Effects of Point Mutations in a Nanobody Directed at an SRPBCC Family Protein

The target was an SRPBCC family protein from Gammaproteobacteria; the sequence used may be one domain of it. The binder was a nanobody of 126 residues. Both chains are numbered sequentially as shown, so the nanobody numbers do not follow an antibody scheme.

Target sequence: MVTIEHAFLIPAEINNVFTYLANPANDAGWQLSCKHSELLDSTPRVGSKYEIGFSFIGREMSFKGEITHLVPNELYAFKVVEGPFHYTGTYRFKPHPEGTWIEWVFEAEPGSFFGVLPPALLEKM

Starting nanobody sequence: QVQLVESGGGLVQAGDSLRLSCAASGRTSIILQMAWFRQAPGKEREFVAAILEVLNIDYYADSVRGRFTISKDNAKNTVNLRMNSLKSEDTAIYYCAAAKKILLTHYYDKELYDYWGQGTQVTVSS

Here is the predicted structure of the unmutated complex.
């Protein structure tokens, strides 16, 4: 199990931040290595399926995932069980005097993968 | 493609105000973030300000915070930079930039912007 933790501040109101980030359909717009993303539901909800693709060092990898937790302004989590490797992700949202504090945890199962090289990928988020 | 055209530069005195405008044309629907950079003679192009409307975020370099204001006129697809209390250190060519991605934490990285204007000169004399 590979675990990556990252935290950062977004200088925006928590409702706006949560609404934008807690929707896999938006990932291609803000995740630098994400080439496509699509929600297979009309709106995000627990159990919603999505498709997402990343490009890393000229290799394109596609995944299918599912939203596992969606607690407004607090928690957004997902699991990916279809693709070159399996992983989970969790975003925790906290109010901050200057905006919204995000705590992100990424966990991937051991095995072959090159699309999640922690330092370079995290810095491009 | 996208074309960016800056305007509003000129010669002013320290303490003056100026308003720069950047008009975007072409396939502007692919633009998700716009910014201003500047380059003084002999220096690297540096970040000034960025606007991200979807999250209601305005980003500013520390050197201009409180003096400069970035805004967008959606009716004209124009991004403005109002520069108050200008200093001689603000003398530079000001460039408009646009990105096809939202740059949440890397908004200051010029390498991540996809489109650039020709620049407009701002000169602040003492």
């Amino acid at each position: 199990m590979v675990t990556i933790e990252h935290a950062f501040l977004i200088p925006a109101e928590i409702n706006n931040v949560f609404t934008y980030l807690a929707n896999p359909a938006n990932d291609a717009g803000w995740q630098l290595s994400c080439k496509h993303s699509e929600l297979l539901d009309s709106t995000p909800r627990v159990g919603s399926k999505y498709e997402i693709g990343f490009s890393f060092i000229g290799r394109e990898m596609s995944f299918k995932g599912e939203i596992t937790h969606l607690v407004p302004n607090e928690l957004y989590a997902f699991k990916v069980v279809e693709g070159p490797f399996h992983y989970t992700g969790t975003y925790r949202f906290k109010p901050h005097p200057e905006g919204t504090w995000i705590e992100w945890v990424f966990e991937a199962e051991p095995g072959s993968f090159f699309g999640v090289l922690p330092p370079a990928l995290l810095e491009k988020m | 493609q996208v074309q960016l055209v800056e305007s509003g530069g000129g010669l002013v005195q320290a303490g003056d105000s100026l308003r720069l405008s950047c008009a975007a044309s072409g396939r502007t629907s692919i633009i998700l973030q716009m910014a201003w950079f500047r380059q003084a003679p002999g220096k690297e192009r540096e970040f000034v300000a960025a606007i991200l409307e979807v999250l209601n975020i305005d980003y500013y370099a520390d050197s201009v915070r409180g003096r400069f204001t970035i805004s967008k006129d959606n009716a004209k697809n124009t991004v403005n930079l109002r520069m108050n209390s200008l200093k001689s250190e603000d003398t530079a060519i000001y460039y408009c930039a646009a990105a096809k991605k939202i740059l949440l934490t890397h908004y200051y990285d010029k390498e991540l912007y996809d489109y650039w204007g020709q620049g407009t000169q701002v000169t602040v004399s003492s």

All structures and outcomes below were computed, not measured: they are what a structure prediction model expects, and real binding may differ.

The site combined target helix residues (Asn16, Tyr20, Ala28, Gly29, Trp30), strand residues (Phe8, Ile10) and loop residues (Pro11, Ala12, Gln31, Leu32, Cys34), with Met125 near the C-terminus. Much of this surface was apolar. In the starting model, the nanobody met it with Leu32 of CDR1, with Val54, Leu55 and Ile57 of CDR2, and with a long CDR3. In CDR3, the Lys101 side chain made hydrogen bonds to the target backbone at Ala28, Gln31 and Cys34, the Ile102 backbone paired with that of Gly29, and Leu104 lay against Ile10 and Trp30. The starting design was the first reference. A candidate replaced the reference only where stated.

Candidate 1. The mutations were L32I/Y59N. In the reference, Leu32 of CDR1 rested on target Gly29, and Tyr59 of CDR2 made only marginal contact with Pro11. By the model, this candidate was less likely to bind than the reference, which was kept. Neither new side chain could be placed reliably. Asn59 is smaller and more polar than tyrosine, which may suit Pro11 poorly, but the two mutations were not separated.

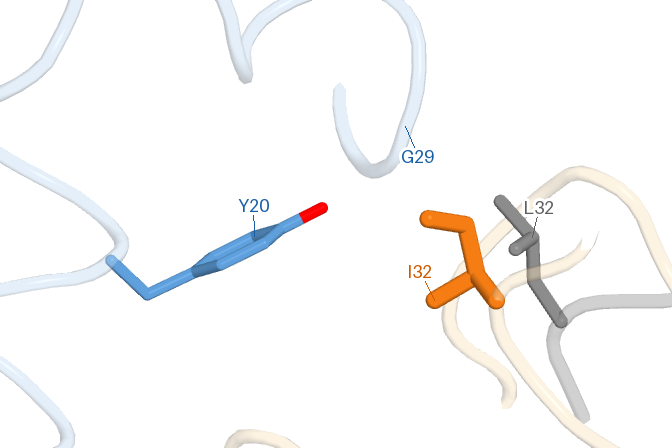
Close-up of L32I near target Tyr20 and Gly29, with the old side chain in gray, the new one in orange and target residues in blue. Each close-up shows one of several predicted models, with close polar atoms joined by dashes; the discussion ignores those that don't recur across predictions.

Candidate 2. L32V/L55I/I57K/K101G altered all three CDRs. Leu32 touched target Gly29, Leu55 touched Asn16 and Tyr20, and Ile57 touched Pro11 and Ala12. Lys101 reached the backbone of Ala28, Gln31 and Cys34 and also lay against Gln31 and Leu32. Predicted binding was far weaker, and the reference stood. The model gave no dependable placement at the site. Glycine has no side chain with which to replace the lysine's hydrogen bonds, a probable contributor among four simultaneous mutations.

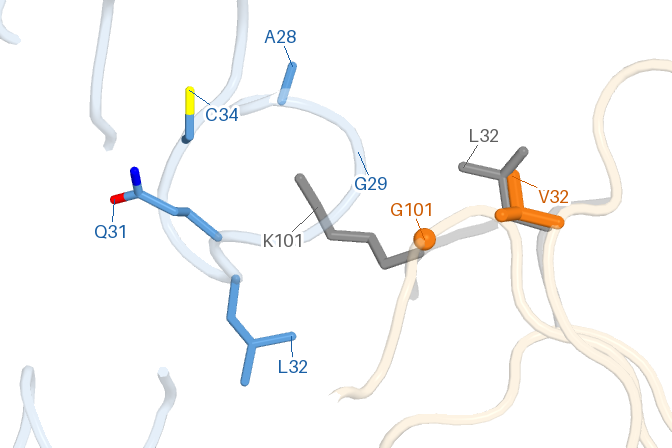
K101G and L32V laid onto the pose of the earlier design, with target Ala28, Gly29, Gln31, Leu32 and Cys34.

Candidate 3. T105V was made alone. Thr105 of CDR3 lay against target Phe8, and its side chain hydrogen-bonded to the backbone of Met125. The score was essentially unchanged, and the reference was retained. Val105 kept the contact with Phe8 but lost the hydrogen bond, as expected for an apolar side chain. That bond therefore seemed to matter little to the prediction.

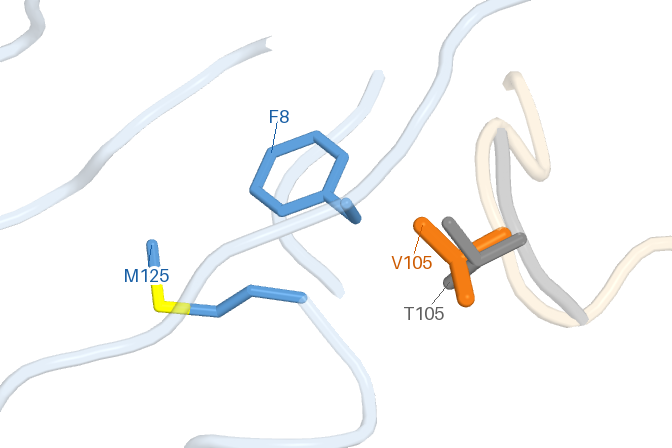
Close-up of T105V with target Phe8 and Met125.

Candidate 4. The mutations were V54F/N56R/Y59Q/L104M. Val54 touched target Tyr20, Asn56 had no lasting contact, Tyr59 was at the margin near Pro11, and Leu104 sat against Ile10 and Trp30. The candidate was greatly inferior by the score and was not adopted. None of the four new residues had a trustworthy position. With no aromatic ring at 59 and changes at two apolar contacts, several causes are possible, and the contacts do not choose between them.

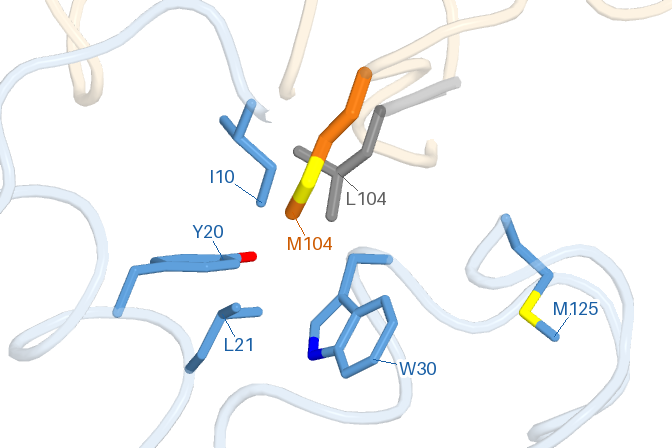
Close-up of L104M with target Ile10, Tyr20, Leu21, Trp30 and Met125.

Candidate 5. K101F/L112F placed two aromatic residues in CDR3. Lys101 supplied the side-chain hydrogen bonds to the backbone of target Ala28, Gln31 and Cys34, while Leu112 only grazed Leu32. By the model, the candidate was much less likely to bind, and the reference did not change. No reliable interface was predicted. Phenylalanine cannot form the lysine's side-chain hydrogen bonds, which probably contributed, although L112F was not tested apart.

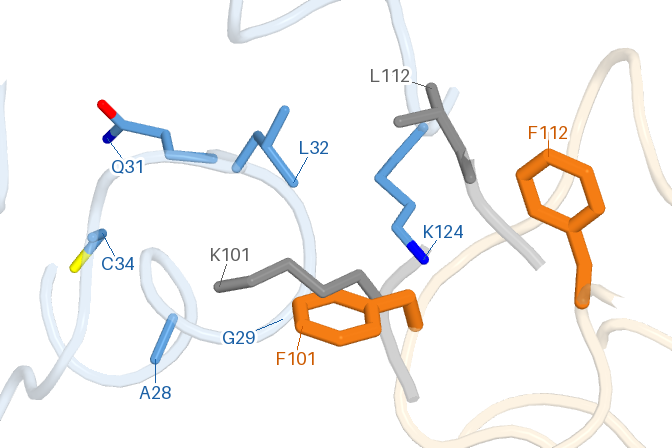
Close-up of K101F and L112F with target Ala28, Gly29, Gln31, Leu32, Cys34 and Lys124.

Candidate 6. L32F/L55Y/I57L/L104Y changed four apolar contact residues. The originals touched target Gly29 (Leu32), Asn16 and Tyr20 (Leu55), Pro11 and Ala12 (Ile57), and Ile10 and Trp30 (Leu104). Predicted binding was far weaker, so the reference remained. The new side chains could not be located with any certainty. Three of them were larger than the leucines they replaced, and crowding is a possible reason, but no single mutation can be blamed.

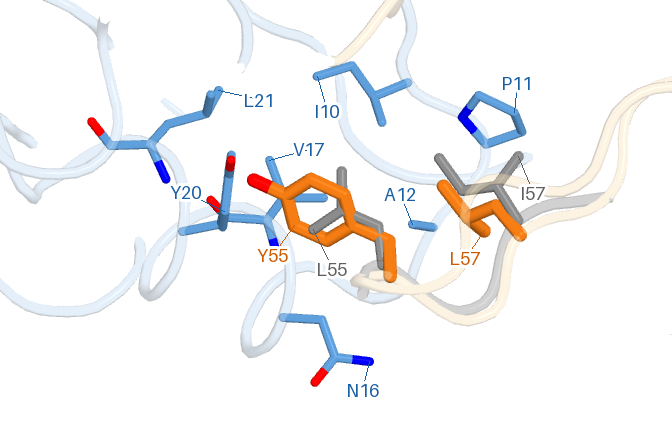
L55Y and I57L laid onto the pose of the earlier design, with target Ile10, Pro11, Ala12, Asn16, Val17, Tyr20 and Leu21.

Candidate 7. L55V/Y59F was confined to CDR2. Leu55 lay against target Asn16 and Tyr20, and Tyr59 made slight contact with Pro11. The score was far inferior to that of the reference, which was kept. Again the interface was not modelled with confidence. Valine is shorter than leucine and may have filled the space beside Asn16 and Tyr20 less well; the loss of the tyrosine hydroxyl cannot be excluded.

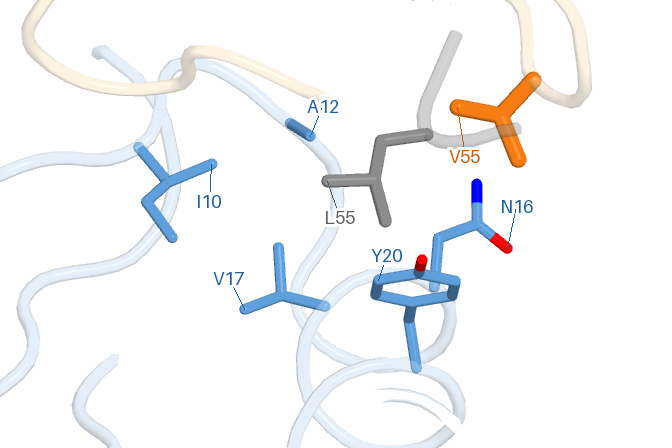
L55V laid onto the pose of the earlier design, with target Ile10, Ala12, Asn16, Val17 and Tyr20.

Candidate 8. L104F was a single mutation in CDR3, where Leu104 touched target Ile10 and Trp30. By the model, the candidate was much more likely to bind, and it became the new reference, carrying Phe104 forward. Phe104 retained both contacts and added Tyr20 and Leu21. The larger, aromatic side chain probably covered more of this apolar surface.

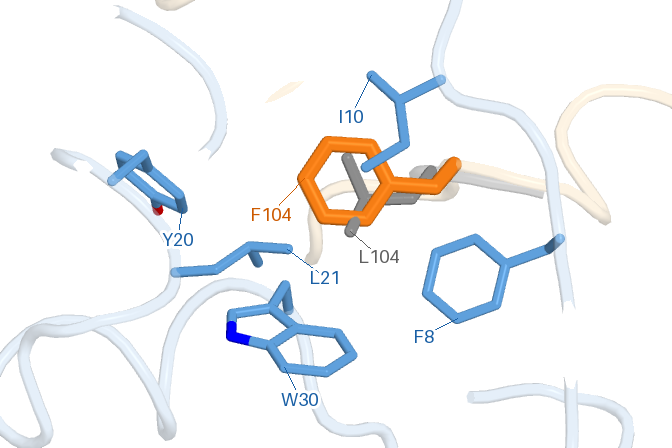
Close-up of L104F with target Phe8, Ile10, Tyr20, Leu21 and Trp30.

Candidate 9. F104W/H106D was built on the Phe104 reference. There, Phe104 touched target Ile10, Tyr20, Leu21 and Trp30, and His106 lay against Lys124. Predicted binding fell by a large margin, and the mutations were dropped. Trp104 kept only Ile10 and Trp30, Asp106 found no lasting contact, and Thr105 lost both Phe8 and Met125. The bulkier indole may have fitted less well; the opposite charges of Asp106 and Lys124 brought no visible contact.

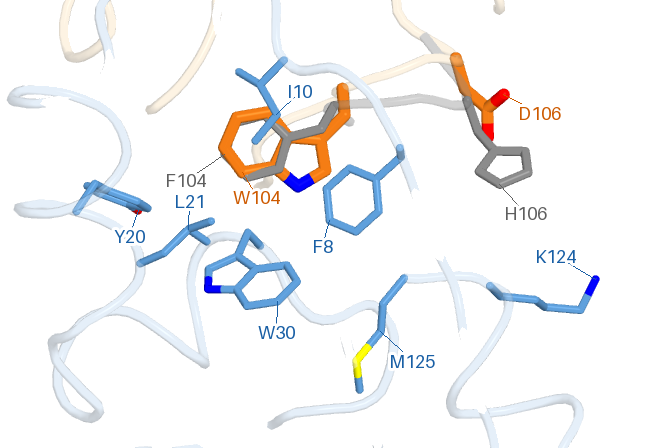
Close-up of F104W and H106D with target Phe8, Ile10, Tyr20, Leu21, Trp30, Lys124 and Met125.

Candidate 10. V54W was tested alone at the CDR2 position where Val54 touched target Tyr20. This candidate was inferior by the score, and valine was retained. Trp54 had no stable contact with the target, and the contacts of His106 and Leu112 with Lys124 also disappeared. Tryptophan was probably too large for the space beside Tyr20.

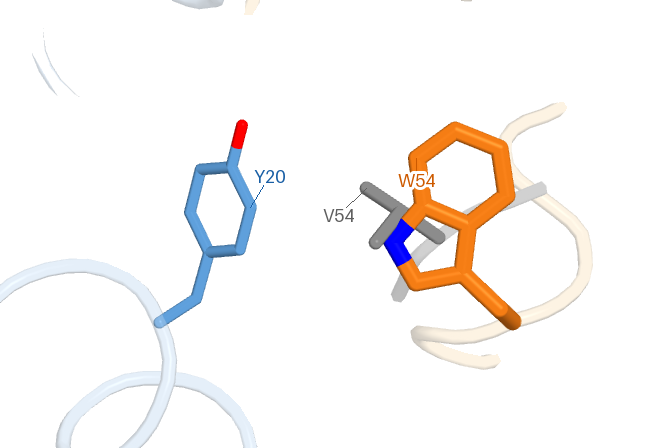
Close-up of V54W with target Tyr20.

Candidate 11. V54L was a smaller change at the same position, again where Val54 met target Tyr20. The model rated the candidate level with the reference, which stayed in place. Leu54 preserved the contact with Tyr20, although the Thr105 hydrogen bond to the Met125 backbone and the contacts with Lys124 were absent. Leucine, apolar and only slightly larger than valine, was apparently tolerated.

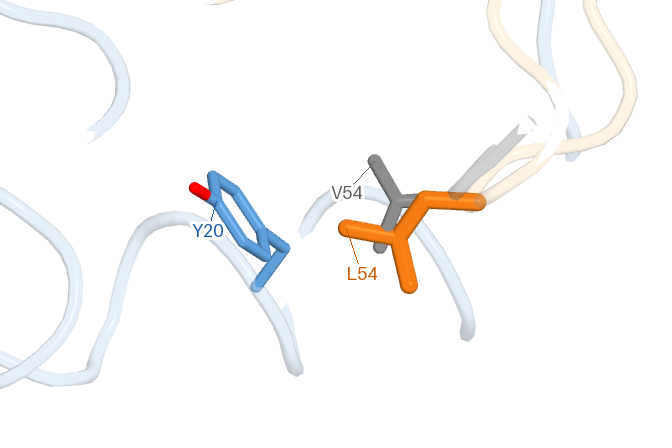
Close-up of V54L with target Tyr20.

Candidate 12. The mutations were L55F/L103F. Leu55 touched target Asn16 in the current reference, and Leu103 only brushed Leu32. By the model, binding was much less likely, and neither mutation was kept. Phe55 in fact reached more of the target, namely Ala12, Asn16, Val17 and Tyr20, while Phe103 stayed marginal. Phe104, however, lost Tyr20 and Leu21, and Tyr59 lost Pro11. The larger Phe55 may have disturbed its neighbours, but the contacts alone do not settle the matter.

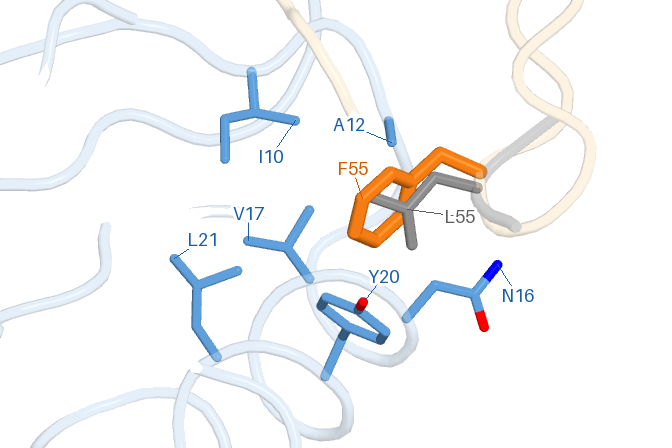
Close-up of L55F with target Ile10, Ala12, Asn16, Val17, Tyr20 and Leu21.

Candidate 13. Y59M/F104W combined a CDR2 and a CDR3 mutation. Tyr59 lay against target Pro11, and Phe104 covered Ile10, Tyr20, Leu21 and Trp30. Predicted binding was again far weaker, and the reference was unchanged. Met59 lost its hold on Pro11. Trp104 touched Ile10, Tyr20, Trp30 and Met125 but not Leu21. The larger ring may have been a poorer fit than phenylalanine, though Y59M may share responsibility.

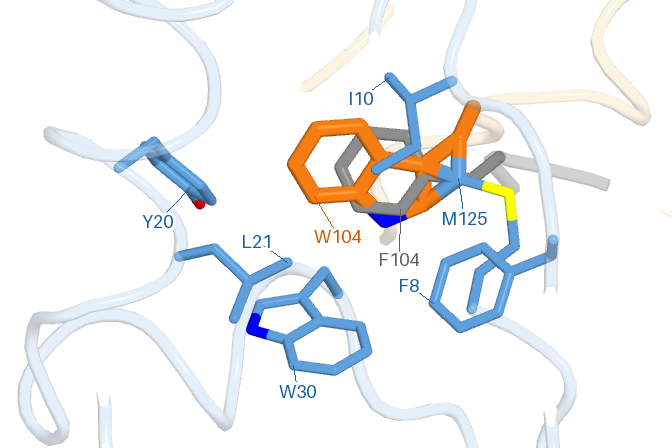
Close-up of F104W with target Phe8, Ile10, Tyr20, Leu21, Trp30 and Met125.

Candidate 14. V54L/L55I/I57F/K101L altered three CDR2 residues and the CDR3 lysine. Val54 touched target Tyr20, Leu55 touched Asn16, and Ile57 touched Pro11 and Ala12; Lys101 held the backbone of Ala28, Gln31 and Cys34. The score was far inferior, and the reference persisted. No new side chain was placed convincingly. V54L had been neutral alone, so the loss probably involved the other mutations. Leucine's inability to form the lysine's hydrogen bonds is one likely factor.

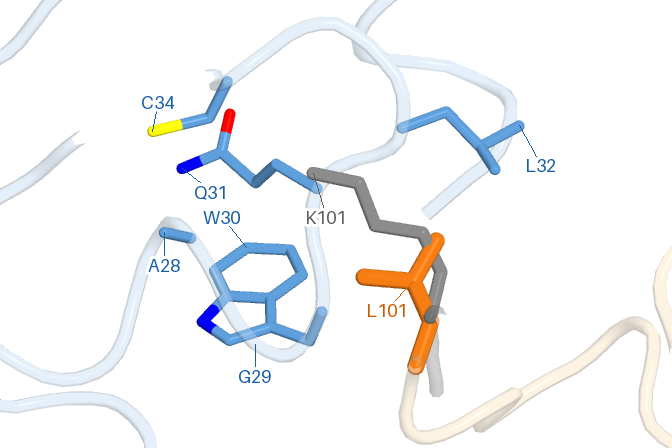
Close-up of K101L with target Ala28, Gly29, Trp30, Gln31, Leu32 and Cys34.

Candidate 15. The mutations were I57F/Y59W/K101E/D109N. Ile57 lay against target Pro11 and Ala12, Tyr59 against Pro11, and Lys101 bonded to the backbone of Ala28, Gln31 and Cys34; Asp109 had no lasting contact. The model considered binding much less likely, and nothing was carried forward. The interface was not predicted reliably. Glu101 reversed the charge of the lysine and probably could not take over its role, but the other mutations confound the result.

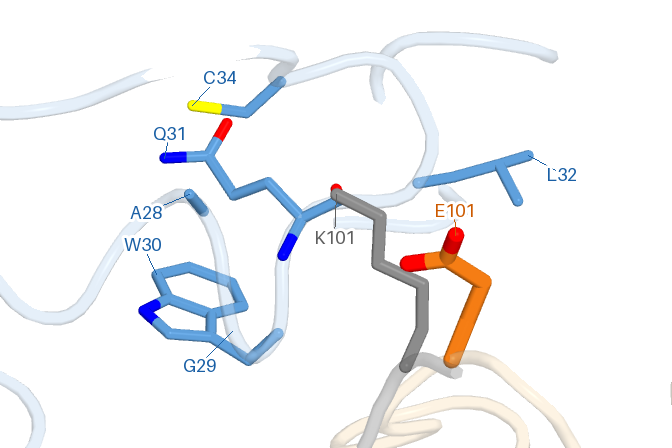
Close-up of K101E with target Ala28, Gly29, Trp30, Gln31, Leu32 and Cys34.

Candidate 16. M34V/H106S paired a CDR1 residue that had no lasting target contact with His106, which lay against target Lys124. This candidate was superior by the score and became the reference, carrying Val34 and Ser106 forward. Ser106 kept Lys124 and hydrogen-bonded to the Met125 backbone through both its side chain and its own backbone. The backbones of Phe104 and Thr105 also paired with Met125. The small, polar serine may have allowed this closer pairing; the share due to M34V is unknown.

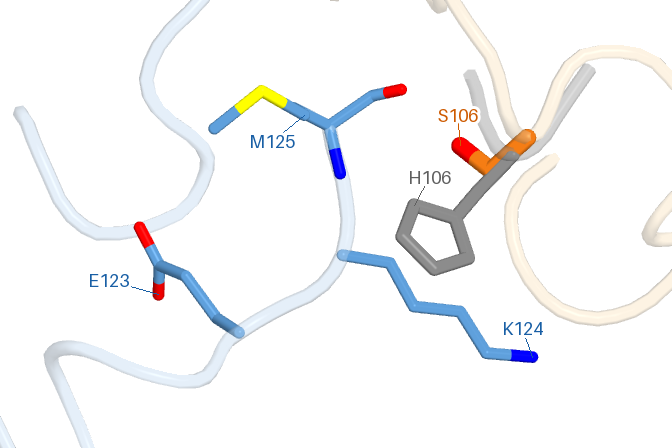
Close-up of H106S with target Glu123, Lys124 and Met125.

Candidate 17. The mutations were V54L/T105E. Val54 touched target Tyr20, and Thr105 touched Phe8 and hydrogen-bonded to the Met125 backbone through both side chain and backbone. Predicted binding was about equal to that of the reference, which was not replaced. Leu54 kept Tyr20. Glu105 kept Phe8 and gained contact and a hydrogen bond with His6, but several bonds to Met125 were lost. These gains and losses may have offset each other.

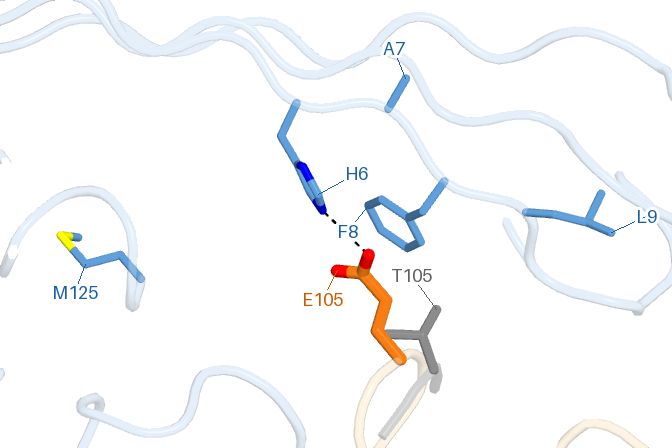
Close-up of T105E with target His6, Ala7, Phe8, Leu9 and Met125.

Candidate 18. L52V/D58R/T105E/Y108G was applied to the same reference. Leu52, Asp58 and Tyr108 had no lasting target contact; Thr105 touched target Phe8 and bonded to Met125. By the model, the candidate was more likely to bind, and all four mutations were adopted. Glu105 again touched Phe8 and hydrogen-bonded to His6, while Leu55 regained Tyr20, Lys101 gained Gly29 and Phe104 gained Phe8 but lost Tyr20. Glutamate and histidine can pair favourably, yet T105E had brought no gain alongside V54L, so the improvement cannot be assigned to it alone. The other three new residues made no steady contact that would explain their part.

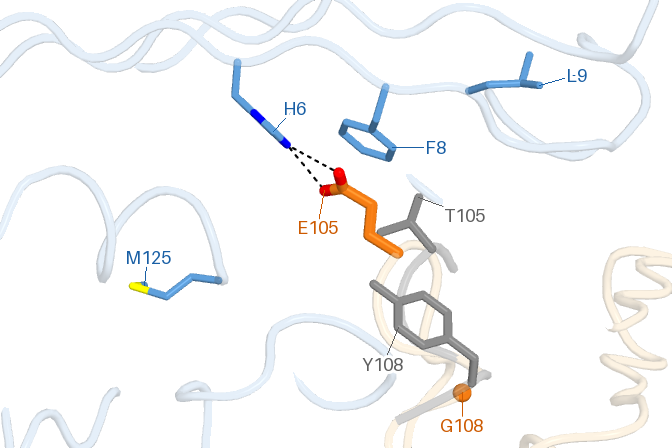
Close-up of T105E and Y108G with target His6, Phe8, Leu9 and Met125.

This last candidate was the best design overall, with predicted binding far stronger than that of the starting design. It differed from the start by M34V, L52V, D58R, L104F, T105E, H106S and Y108G.

Final nanobody sequence: QVQLVESGGGLVQAGDSLRLSCAASGRTSIILQVAWFRQAPGKEREFVAAIVEVLNIRYYADSVRGRFTISKDNAKNTVNLRMNSLKSEDTAIYYCAAAKKILFESYGDKELYDYWGQGTQVTVSS

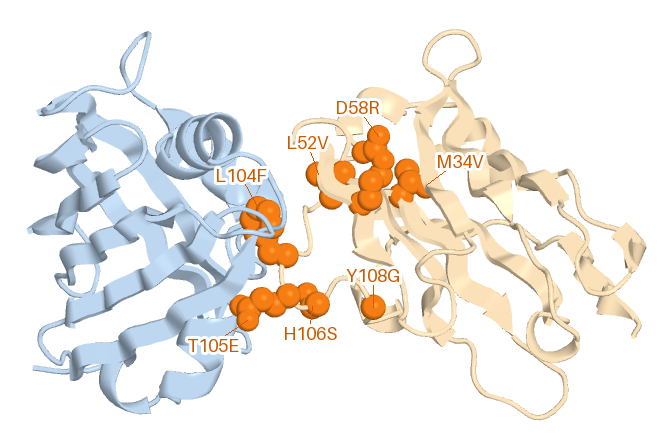
The whole final complex, with the target in pale blue, the nanobody in pale orange and the side chains that differ from the start as orange spheres.

What this target appeared to want from a binder. The predictions favored an apolar CDR3 side chain of the right size against target Ile10, Leu21 and Trp30. At position 104, phenylalanine was the clearest success, since it was tested alone. Tryptophan lost the Leu21 contact both times and scored far lower, though always with a second mutation; methionine and tyrosine failed only within larger sets.

The predictions also favored keeping Lys101, whose side chain bonded to the target backbone at Ala28, Gln31 and Cys34. Glycine, phenylalanine, leucine and glutamate all accompanied large losses, but never as single mutations.

In CDR2, a modest apolar residue at 54 suited Tyr20: valine and leucine were equivalent, while tryptophan alone was worse. Leu55, Ile57 and Tyr59, facing Asn16 and Tyr20, Ala12, and Pro11, were best left unchanged, as was Leu32 of CDR1 against Gly29. Every replacement there was unfavorable, although always in combination. Phe55 showed that touching more of the target did not guarantee a better prediction.

Position 105 was tolerant. Valine was neutral, and glutamate offered a hydrogen bond to His6 that was neutral in one set and part of a gain in another. Serine at 106 was compatible with backbone pairing to Met125, whereas aspartate there accompanied a loss. Overall, the predictions favored a well-sized apolar core, a lysine reaching the target backbone, and polar residues at the edge near His6 and Met125. They advised against oversized side chains beside Tyr20 and against giving up the lysine.